# Changing a nanobody against an ankyrin repeat protein

The target is a set of three ankyrin repeats from Mariniblastus fucicola, and the binder is a 113-residue nanobody.

Target sequence: MLKAGFDPHIPGAEDSTPLDRACFHGFHEIVEILLDRDPDPPLEFKNAFGGTPLSCCIWGSIHSWMKTDLKSDHKRCAELLISAGSHFEEAWIPTVNPEMDAILKAHLTQ

Starting nanobody: QVQLQESGGGLVQPGGSLRLSCAASGTLTNASFLGWYRQAPGKERELVASIFLATQTKYAESVEGRFTISRDNVKNTLYLQMNSLKPEDTAMYYCRDLVTESWGQGTQVTVSS

Modelled complex:
Amino acid sequence: MLKAGFDPHIPGAEDSTPLDRACFHGFHEIVEILLDRDPDPPLEFKNAFGGTPLSCCIWGSIHSWMKTDLKSDHKRCAELLISAGSHFEEAWIPTVNPEMDAILKAHLTQ
Amino acid sequence: QVQLQESGGGLVQPGGSLRLSCAASGTLTNASFLGWYRQAPGKERELVASIFLATQTKYAESVEGRFTISRDNVKNTLYLQMNSLKPEDTAMYYCRDLVTESWGQGTQVTVSS
């Protein structure tokens, strides 16, 4: 049984990048800033669990749906990452988040 | 909650192959974050491979290129295909949902001539 005080939603912090953390939390304004400031953002860097910024965004959208007071928009984060060239595959669908599924499906036809 | 049961271990010669299976009691989805760990005698448990979103995988450096993690959501089974086995791969292997606290009994893999 998962204990209430344990937070398994955050990928290993030691190996995560600022982009991973912003994506996990859905902080789309930070994601936009990080992508704008870095001409070669680490879109495909794999953290300790094999997650990329986009997969961390999908993970966060599923596990952080009980949001805090901070402005958070995982849908916008995903759109920013895909527009920047993040890799994803049809096999990822269904992600169990219908909004993420719709975003991924929309970009498969491009 | 999902309970996981390992099988498929055994004795194999160096260079050989084994496929480990991990049967789940509940439904696995692409959102399930799954992994294989191993523990050799006198050593700590280490993550061998993990999988998320069907194809987002990570491997320990010592097994990369030789081991493949996969899952079959229809059969509710996680797999570890182990090729080019070395004596150093000898360990008790465990599968785990990475969000749970419990470990199963494991399945023993022994690589010896």

The site on the target spans helix residues, including Ser55, Ile58, Trp59 and Trp92, and loop residues, including Phe49, Gly50 and Val96. Numbering is sequential along each chain, with no antibody scheme applied.

All structures and outcomes here come from computational predictions of the interface, and none is measured. Each mutant is compared with the working design, the best so far. Changes are always in the nanobody.

## Ser50Asn

How does Ser50Asn, in CDR2, look for binding? Promising: predicted binding improves.

Serine hydrogen-bonds to the backbone of target Phe49, whereas asparagine only grazes that residue. Binder Thr57 also loses its backbone hydrogen bond to target Lys46, though this returns in later models. The contacts do not explain the gain. Asn50 enters the working design.

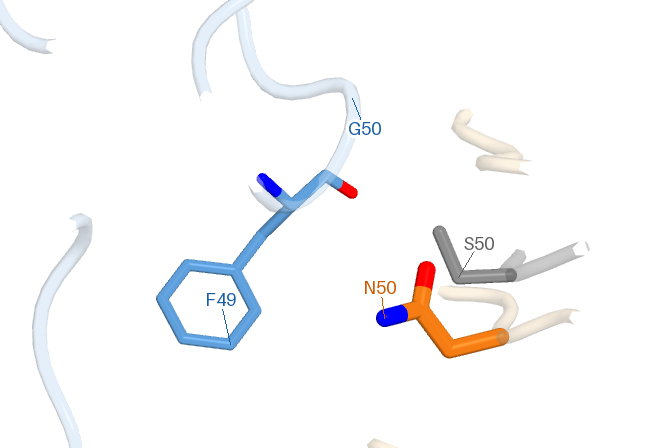
Ser50Asn beside target Phe49 and Gly50, with the old side chain gray, the new one orange and target residues blue. Each close-up shows one of several predicted models, with close polar atoms joined by dashes; the text follows the consensus of the predictions, so the two can differ.

## Thr29Asn, Asn30Arg and Val99Ile

If Thr29Asn, Asn30Arg and Val99Ile were the only differences, would binding stay the same? No, it is predicted to fall sharply.

The mutant has no reliable placement on the target. In the working design, CDR1's Thr29 touches target Val96, its Asn30 hydrogen-bonds to the backbone of target Ala91, Trp92 and Pro94, and CDR3's Val99 meets target Trp59 and His63. Long, charged arginine may disrupt those bonds, but no change is isolated. None is kept.

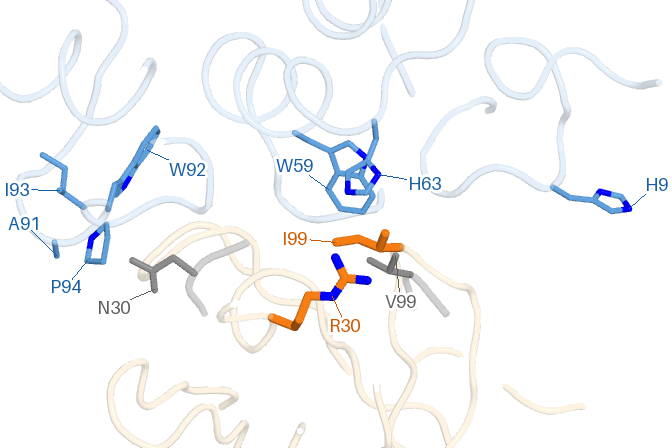
Val99Ile and Asn30Arg with target Trp59, His63, Ala91, Trp92 and Pro94.

## Gln56Tyr

Judge Gln56Tyr, in CDR2: does binding drop? Yes, the predicted drop is steep.

Glutamine hydrogen-bonds to target Ser55 and rests against Trp92. With tyrosine, no convincing complex emerges, perhaps because a rigid ring cannot fit where the flexible amide does. Gln56 stays.

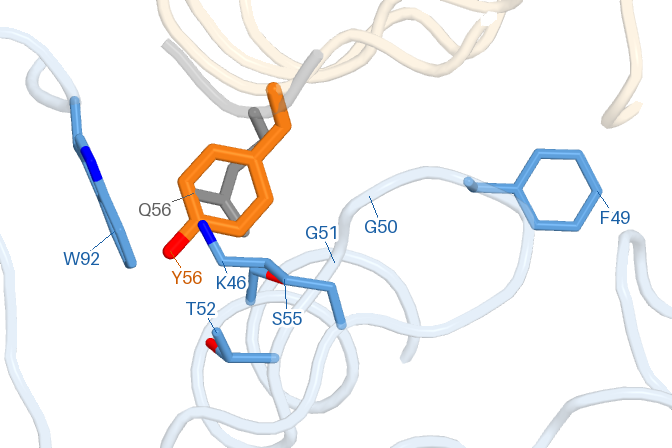
Gln56Tyr near target Gly50, Ser55 and Trp92.

## Ser32His, Lys58Leu and Leu98Phe

Suppose Ser32His, Lys58Leu and Leu98Phe are introduced. What happens to binding? It is expected to improve.

In CDR3, Leu98 only brushes target Phe49, while phenylalanine lies against Pro8, Pro11 and Phe49, ring-shaped partners that suit an aromatic group. In CDR2, Leu58 keeps lysine's contact with target Phe49 and Gly50 but leaves Ala48. CDR1's position 32 makes no lasting contact either way. Binder Gln56 shifts its packing from target Ser55 and Trp92 to Gly50. The credit is shared, and all three changes carry forward.

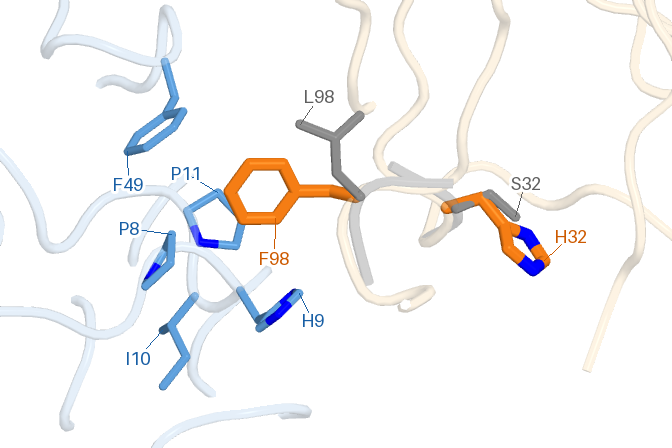
Leu98Phe and Ser32His with target Pro8, Pro11 and Phe49.

## Leu53Gln, Thr57Ile and Val99Ala

Would switching to Leu53Gln, Thr57Ile and Val99Ala improve our hit? No, the prediction is a major setback.

CDR2's Leu53 nestles among target Ser55, Ile58 and Trp92, Thr57 bonds through its backbone to target Lys46, and Val99 touches target Trp59. The mutant cannot be placed with confidence. Polar glutamine and short alanine could both weaken hydrophobic contact. The set is dropped.

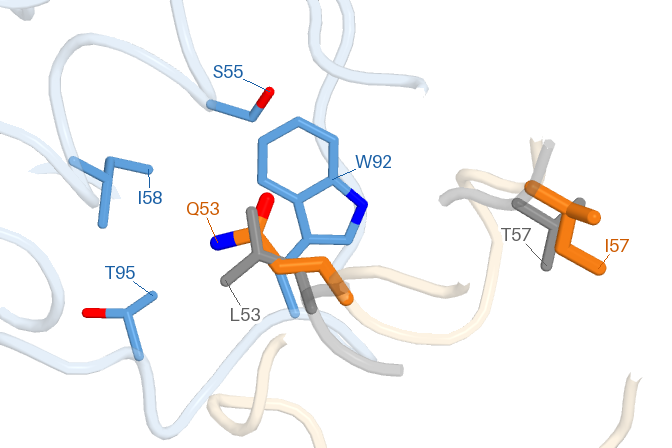
Leu53Gln and Thr57Ile with target Ser55, Ile58 and Trp92.

## Asn30Met

How does Asn30Met look for binding? Very poor: predicted binding deteriorates badly.

No dependable pose remains. Methionine lacks an amide to donate hydrogen bonds, suggesting that asparagine's links to the backbone of target Ala91, Trp92 and Pro94 anchor CDR1. Asn30 stays.

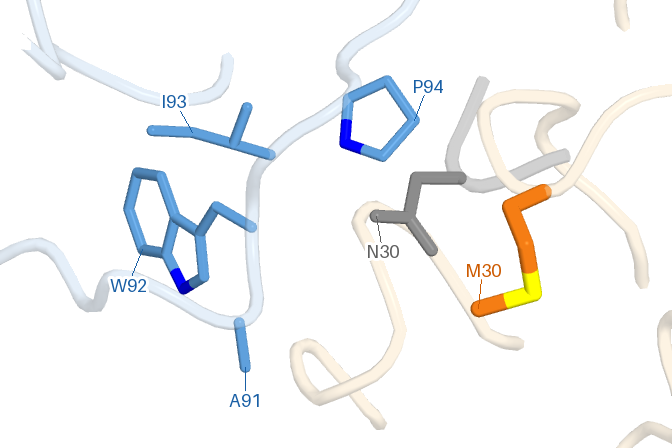
Asn30Met facing target Ala91, Trp92 and Pro94.

## Thr57Ser, Leu58Ile and Arg96Phe

With Thr57Ser, Leu58Ile and Arg96Phe as the only differences, would binding stay the same? No, computed binding decreases greatly.

Ser57 preserves the backbone bond to target Lys46, and the new Ile58 adds target Ala48 to Phe49 and Gly50. CDR3's position 96 has no consistent contact before or after. Binder Gln56 moves from target Gly50 back toward Ser55 and Trp92. These modest shifts do not account for so large a loss. Nothing is kept.

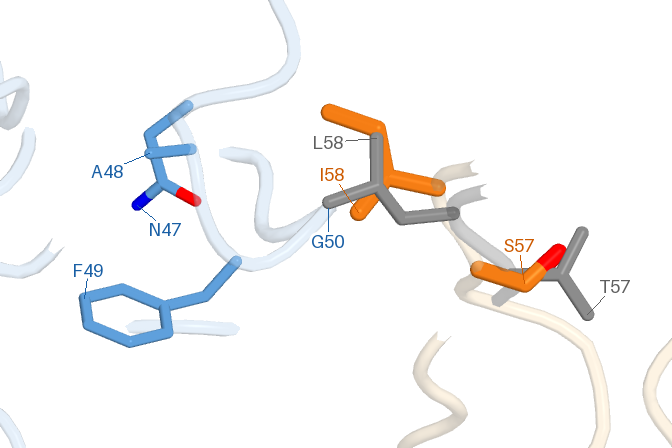
Leu58Ile and Thr57Ser with target Ala48, Phe49 and Gly50.

## Leu58Val

Judge Leu58Val: does binding drop? Yes, in the model it does.

Valine still touches target Phe49 and Gly50, while binder Gln56 again leaves Gly50 for target Ser55. Valine and isoleucine both branch next to the backbone, a shape that may suit this spot less than leucine's. Leu58 stays.

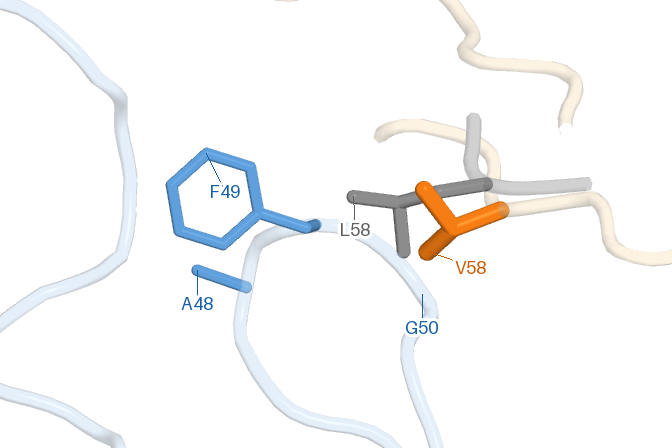
Leu58Val beside target Ala48, Phe49 and Gly50.

## Asn50Ser

Suppose Asn50Ser restores the original residue. What happens to binding? It is expected to weaken.

In these models both residues hydrogen-bond to the backbone of target Phe49, so the contacts again offer no explanation. Still, asparagine is now preferred in two backgrounds, and it remains.

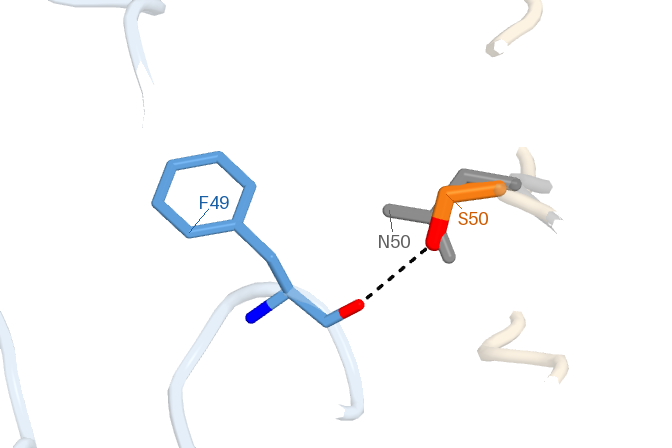
Asn50Ser beside target Phe49.

## Ala31Glu and Leu53Ile

Would switching to Ala31Glu and Leu53Ile improve our hit? No, a severe setback is predicted.

CDR1's Ala31 sits against target Val96, an unwelcoming neighbour for a charge, and isoleucine reshapes the side chain facing target Ile58 and Trp92. Either could explain why the model finds no trustworthy pose. Both are discarded.

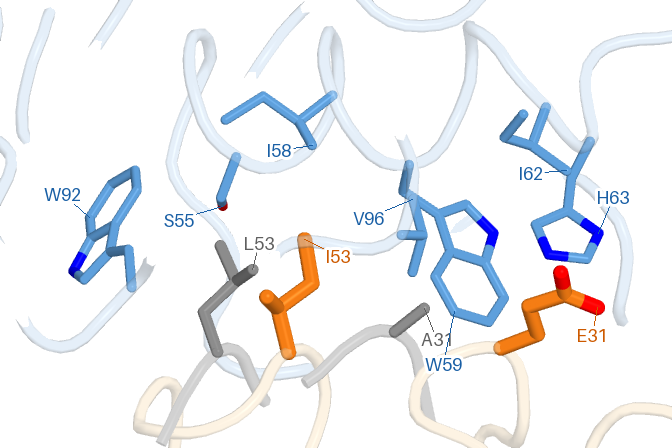
Leu53Ile and Ala31Glu with target Ile58, Trp92 and Val96.

## Leu53Val

How does Leu53Val look for binding? Poor: modelled binding deteriorates sharply.

Valine still meets target Ser55, Ile58 and Trp92, but its neighbours rearrange. Binder Ala54 trades target Ala91 for Trp92, and binder Thr55 loses its hydrogen bond and packing with target Glu89, though Phe52 and Gln56 gain contact. Leucine's length probably holds CDR2 in position, and it stays.

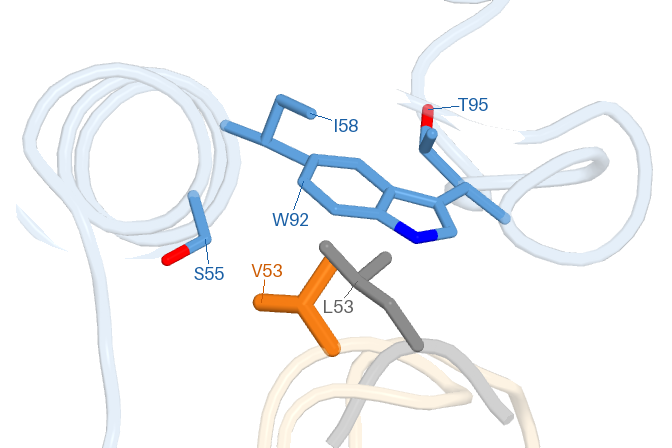
Leu53Val among target Ser55, Ile58 and Trp92.

## Phe33Tyr, Thr57Lys and Phe98Asp

If only Phe33Tyr, Thr57Lys and Phe98Asp differed, would binding stay the same? No, it is predicted to plunge.

CDR1's Phe33 lies against target Pro11, Phe49 and Trp59, and Phe98 shares much of that surface. The mutant's placement is uncertain. Charged aspartate on this nonpolar patch is a plausible cause, though lysine at the position that bonds to target Lys46 may contribute. The set is dropped.

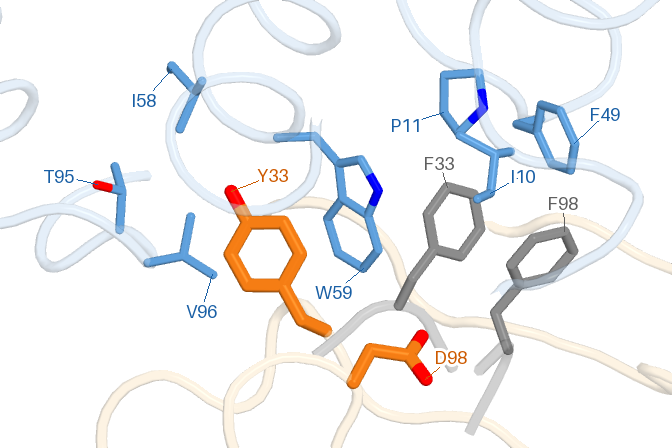
Phe33Tyr and Phe98Asp with target Pro11, Phe49 and Trp59.

## Phe33Tyr and Val99Ile

Judge Phe33Tyr with Val99Ile: does binding drop? No, predicted binding climbs.

Tyrosine keeps the ring contacts with target Pro11, Phe49 and Trp59 and adds a hydrogen bond to the Phe49 backbone, presumably through its hydroxyl. The larger Ile99 reaches target His63 as well as Trp59, and binder Asn50 settles against Phe49. Neither change is isolated, but their earlier losses probably owed more to their companions. Both join the working design.

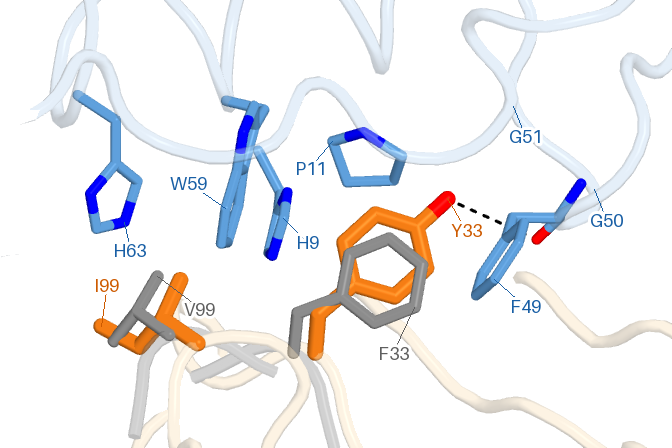
Phe33Tyr and Val99Ile with target Pro11, Phe49, Trp59 and His63.

## Leu53Phe

Suppose Leu53Phe is introduced. What happens to binding? It is expected to weaken drastically.

The model yields no credible complex. The space among target Ser55, Ile58 and Trp92 seems too tight for a ring. Since smaller valine also loses, shape appears to matter beyond hydrophobicity. Leu53 stays.

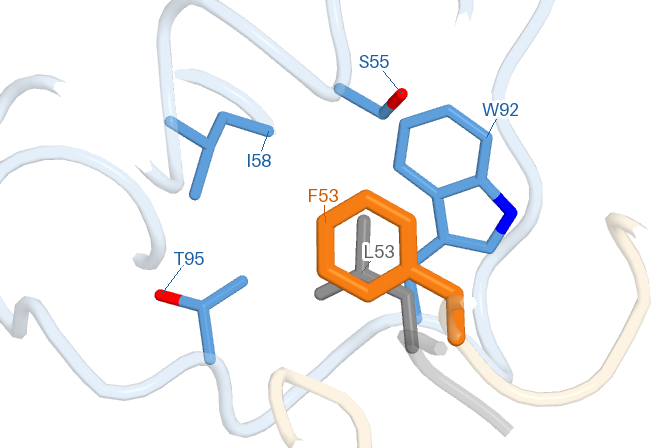
Leu53Phe among target Ser55, Ile58 and Trp92.

## Ala31Thr, Asn50Ser and Thr55Asn

Would switching to Ala31Thr, Asn50Ser and Thr55Asn improve our hit? No, it is a large predicted setback.

Thr31 reaches target Ile62 and Thr95 besides Val96, and Ser50 bonds to the target's Phe49 backbone. However, CDR2's Asn55 keeps only the hydrogen bond to target Glu89, losing threonine's packing there and its bond to Trp92. Binder Gln56 swaps a bond to target Gly50 for one to Thr52, and Phe98 leaves target His9 and Ile10. These losses may outweigh the gains, and none of the changes is kept.

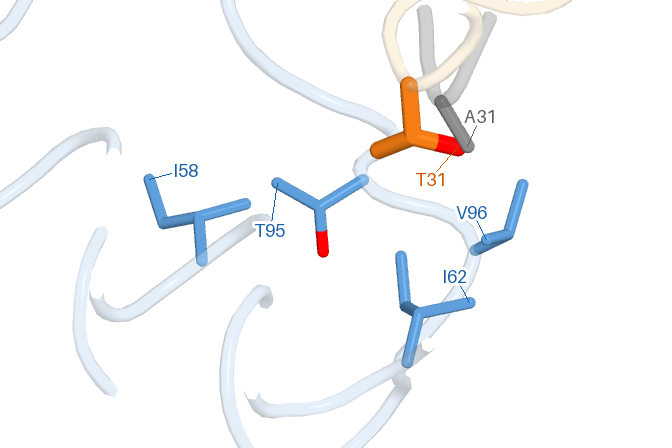
Ala31Thr with target Ile62, Thr95 and Val96.

## Asn30Glu

How does Asn30Glu look for binding? Poor, with a heavy predicted loss.

No stable placement is found. Glutamate is polar, but its carboxylate cannot donate hydrogen bonds to the backbone carbonyls of target Ala91, Trp92 and Pro94. Taken with methionine and arginine, this suggests a need for a short, neutral donor. Asn30 stays.

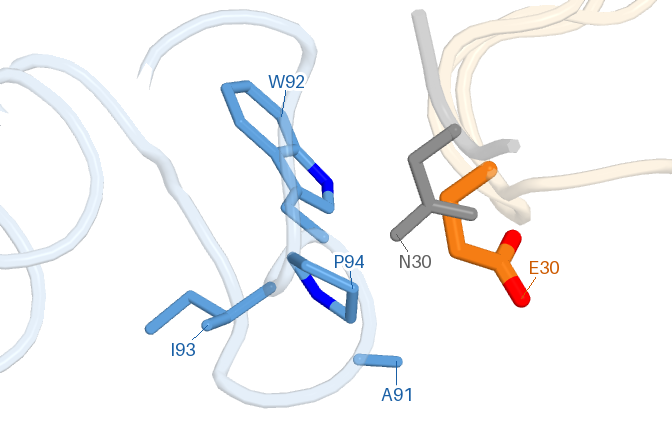
Asn30Glu facing target Ala91, Trp92 and Pro94.

## Asn50Arg and Phe98Tyr

With only Asn50Arg and Phe98Tyr different, would binding stay the same? No, computed binding falls far.

Arg50 still touches target Phe49. Tyr98 gains hydrogen bonds to the backbone of target Pro8 and Ile10 but leaves Phe49, and binder Gln56 lets go of target Gly50. The new bonds may come at the cost of the fit around that loop. Neither change is kept.

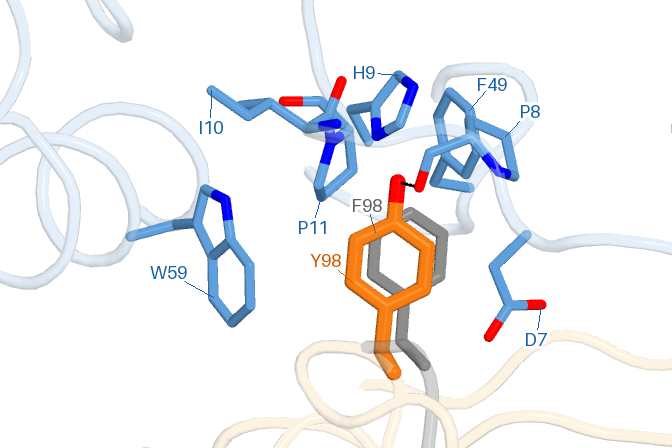
Phe98Tyr with target Pro8, Ile10, Pro11 and Phe49.

## Asn30Met, Phe98Asp and Ile99Val

Judge Asn30Met, Phe98Asp and Ile99Val together: does binding drop? Yes, enormously in the prediction.

The pose is unreliable. Asn30Met is already damaging alone, aspartate removes the ring covering target His9, Ile10, Pro11, Phe49 and Trp59, and valine shortens the side chain facing target Trp59 and His63. All three are discarded.

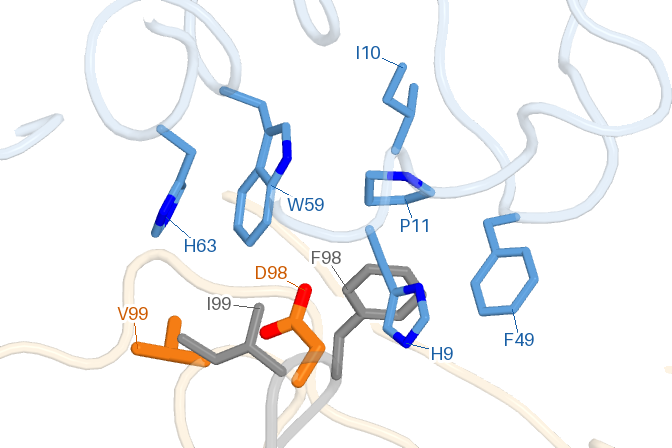
Phe98Asp and Ile99Val, laid onto the working design's pose, with target Pro11, Phe49, Trp59 and His63.

## Tyr33Phe, Phe52Tyr and Phe98Tyr

Suppose Tyr33Phe, Phe52Tyr and Phe98Tyr are introduced. What happens to binding? It is expected to weaken.

CDR2's Tyr52 keeps its contact with target Ser55 and Trp59 and adds a hydrogen bond to the Trp59 backbone. Meanwhile Phe33 gives up the bond to target Phe49, binder Asn50 slips off that residue, and Tyr98 misses target His9 and Ile10. The new bond apparently does not compensate, and the working design stands.

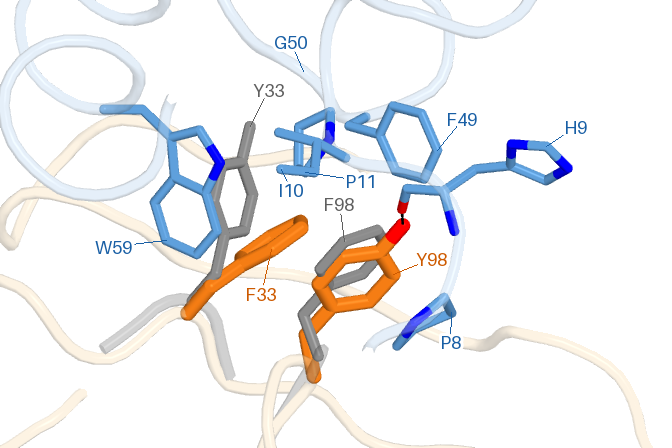
Phe98Tyr and Tyr33Phe with target His9, Ile10, Pro11, Phe49 and Trp59.

## The resulting nanobody

The best design overall carries Ser32His, Phe33Tyr, Ser50Asn, Lys58Leu, Leu98Phe and Val99Ile. Its interface is modelled confidently, and its predicted binding is far better than the starting nanobody's.

Its sequence: QVQLQESGGGLVQPGGSLRLSCAASGTLTNAHYLGWYRQAPGKERELVANIFLATQTLYAESVEGRFTISRDNVKNTLYLQMNSLKPEDTAMYYCRDFITESWGQGTQVTVSS

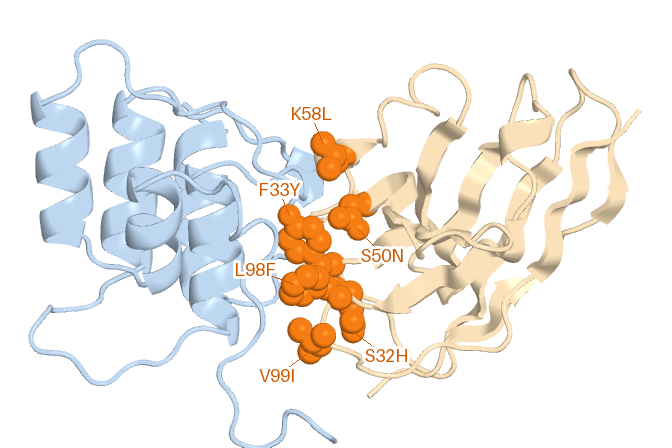
The whole complex, with the target pale blue, the nanobody pale orange and side chains that differ from the start as orange spheres.

## What this target wants

The predictions most clearly favor keeping binder Asn30, a short amide against the backbone of target Ala91, Trp92 and Pro94, and binder Leu53, a closely fitted aliphatic group beside target Ile58 and Trp92. Single changes also support Gln56 near target Ser55, and Asn50 and Leu58 at target Phe49.

Over the target's Pro11, Phe49 and Trp59, they favor aromatic rings, Tyr33 and Phe98, with Ile99 extending to target His63, though that evidence comes from combined changes. The best design also retains binder Phe52 against target Trp59 and Thr55 bonded to target Glu89 and Trp92.

They disfavor replacing Asn30, resizing Leu53, placing a ring at binder position 56 or shortening Leu58. Less certainly, they warn against charge at binder positions 31 and 98. Added hydrogen bonds alone are a poor guide, since several mutants gain them and are still predicted to bind worse.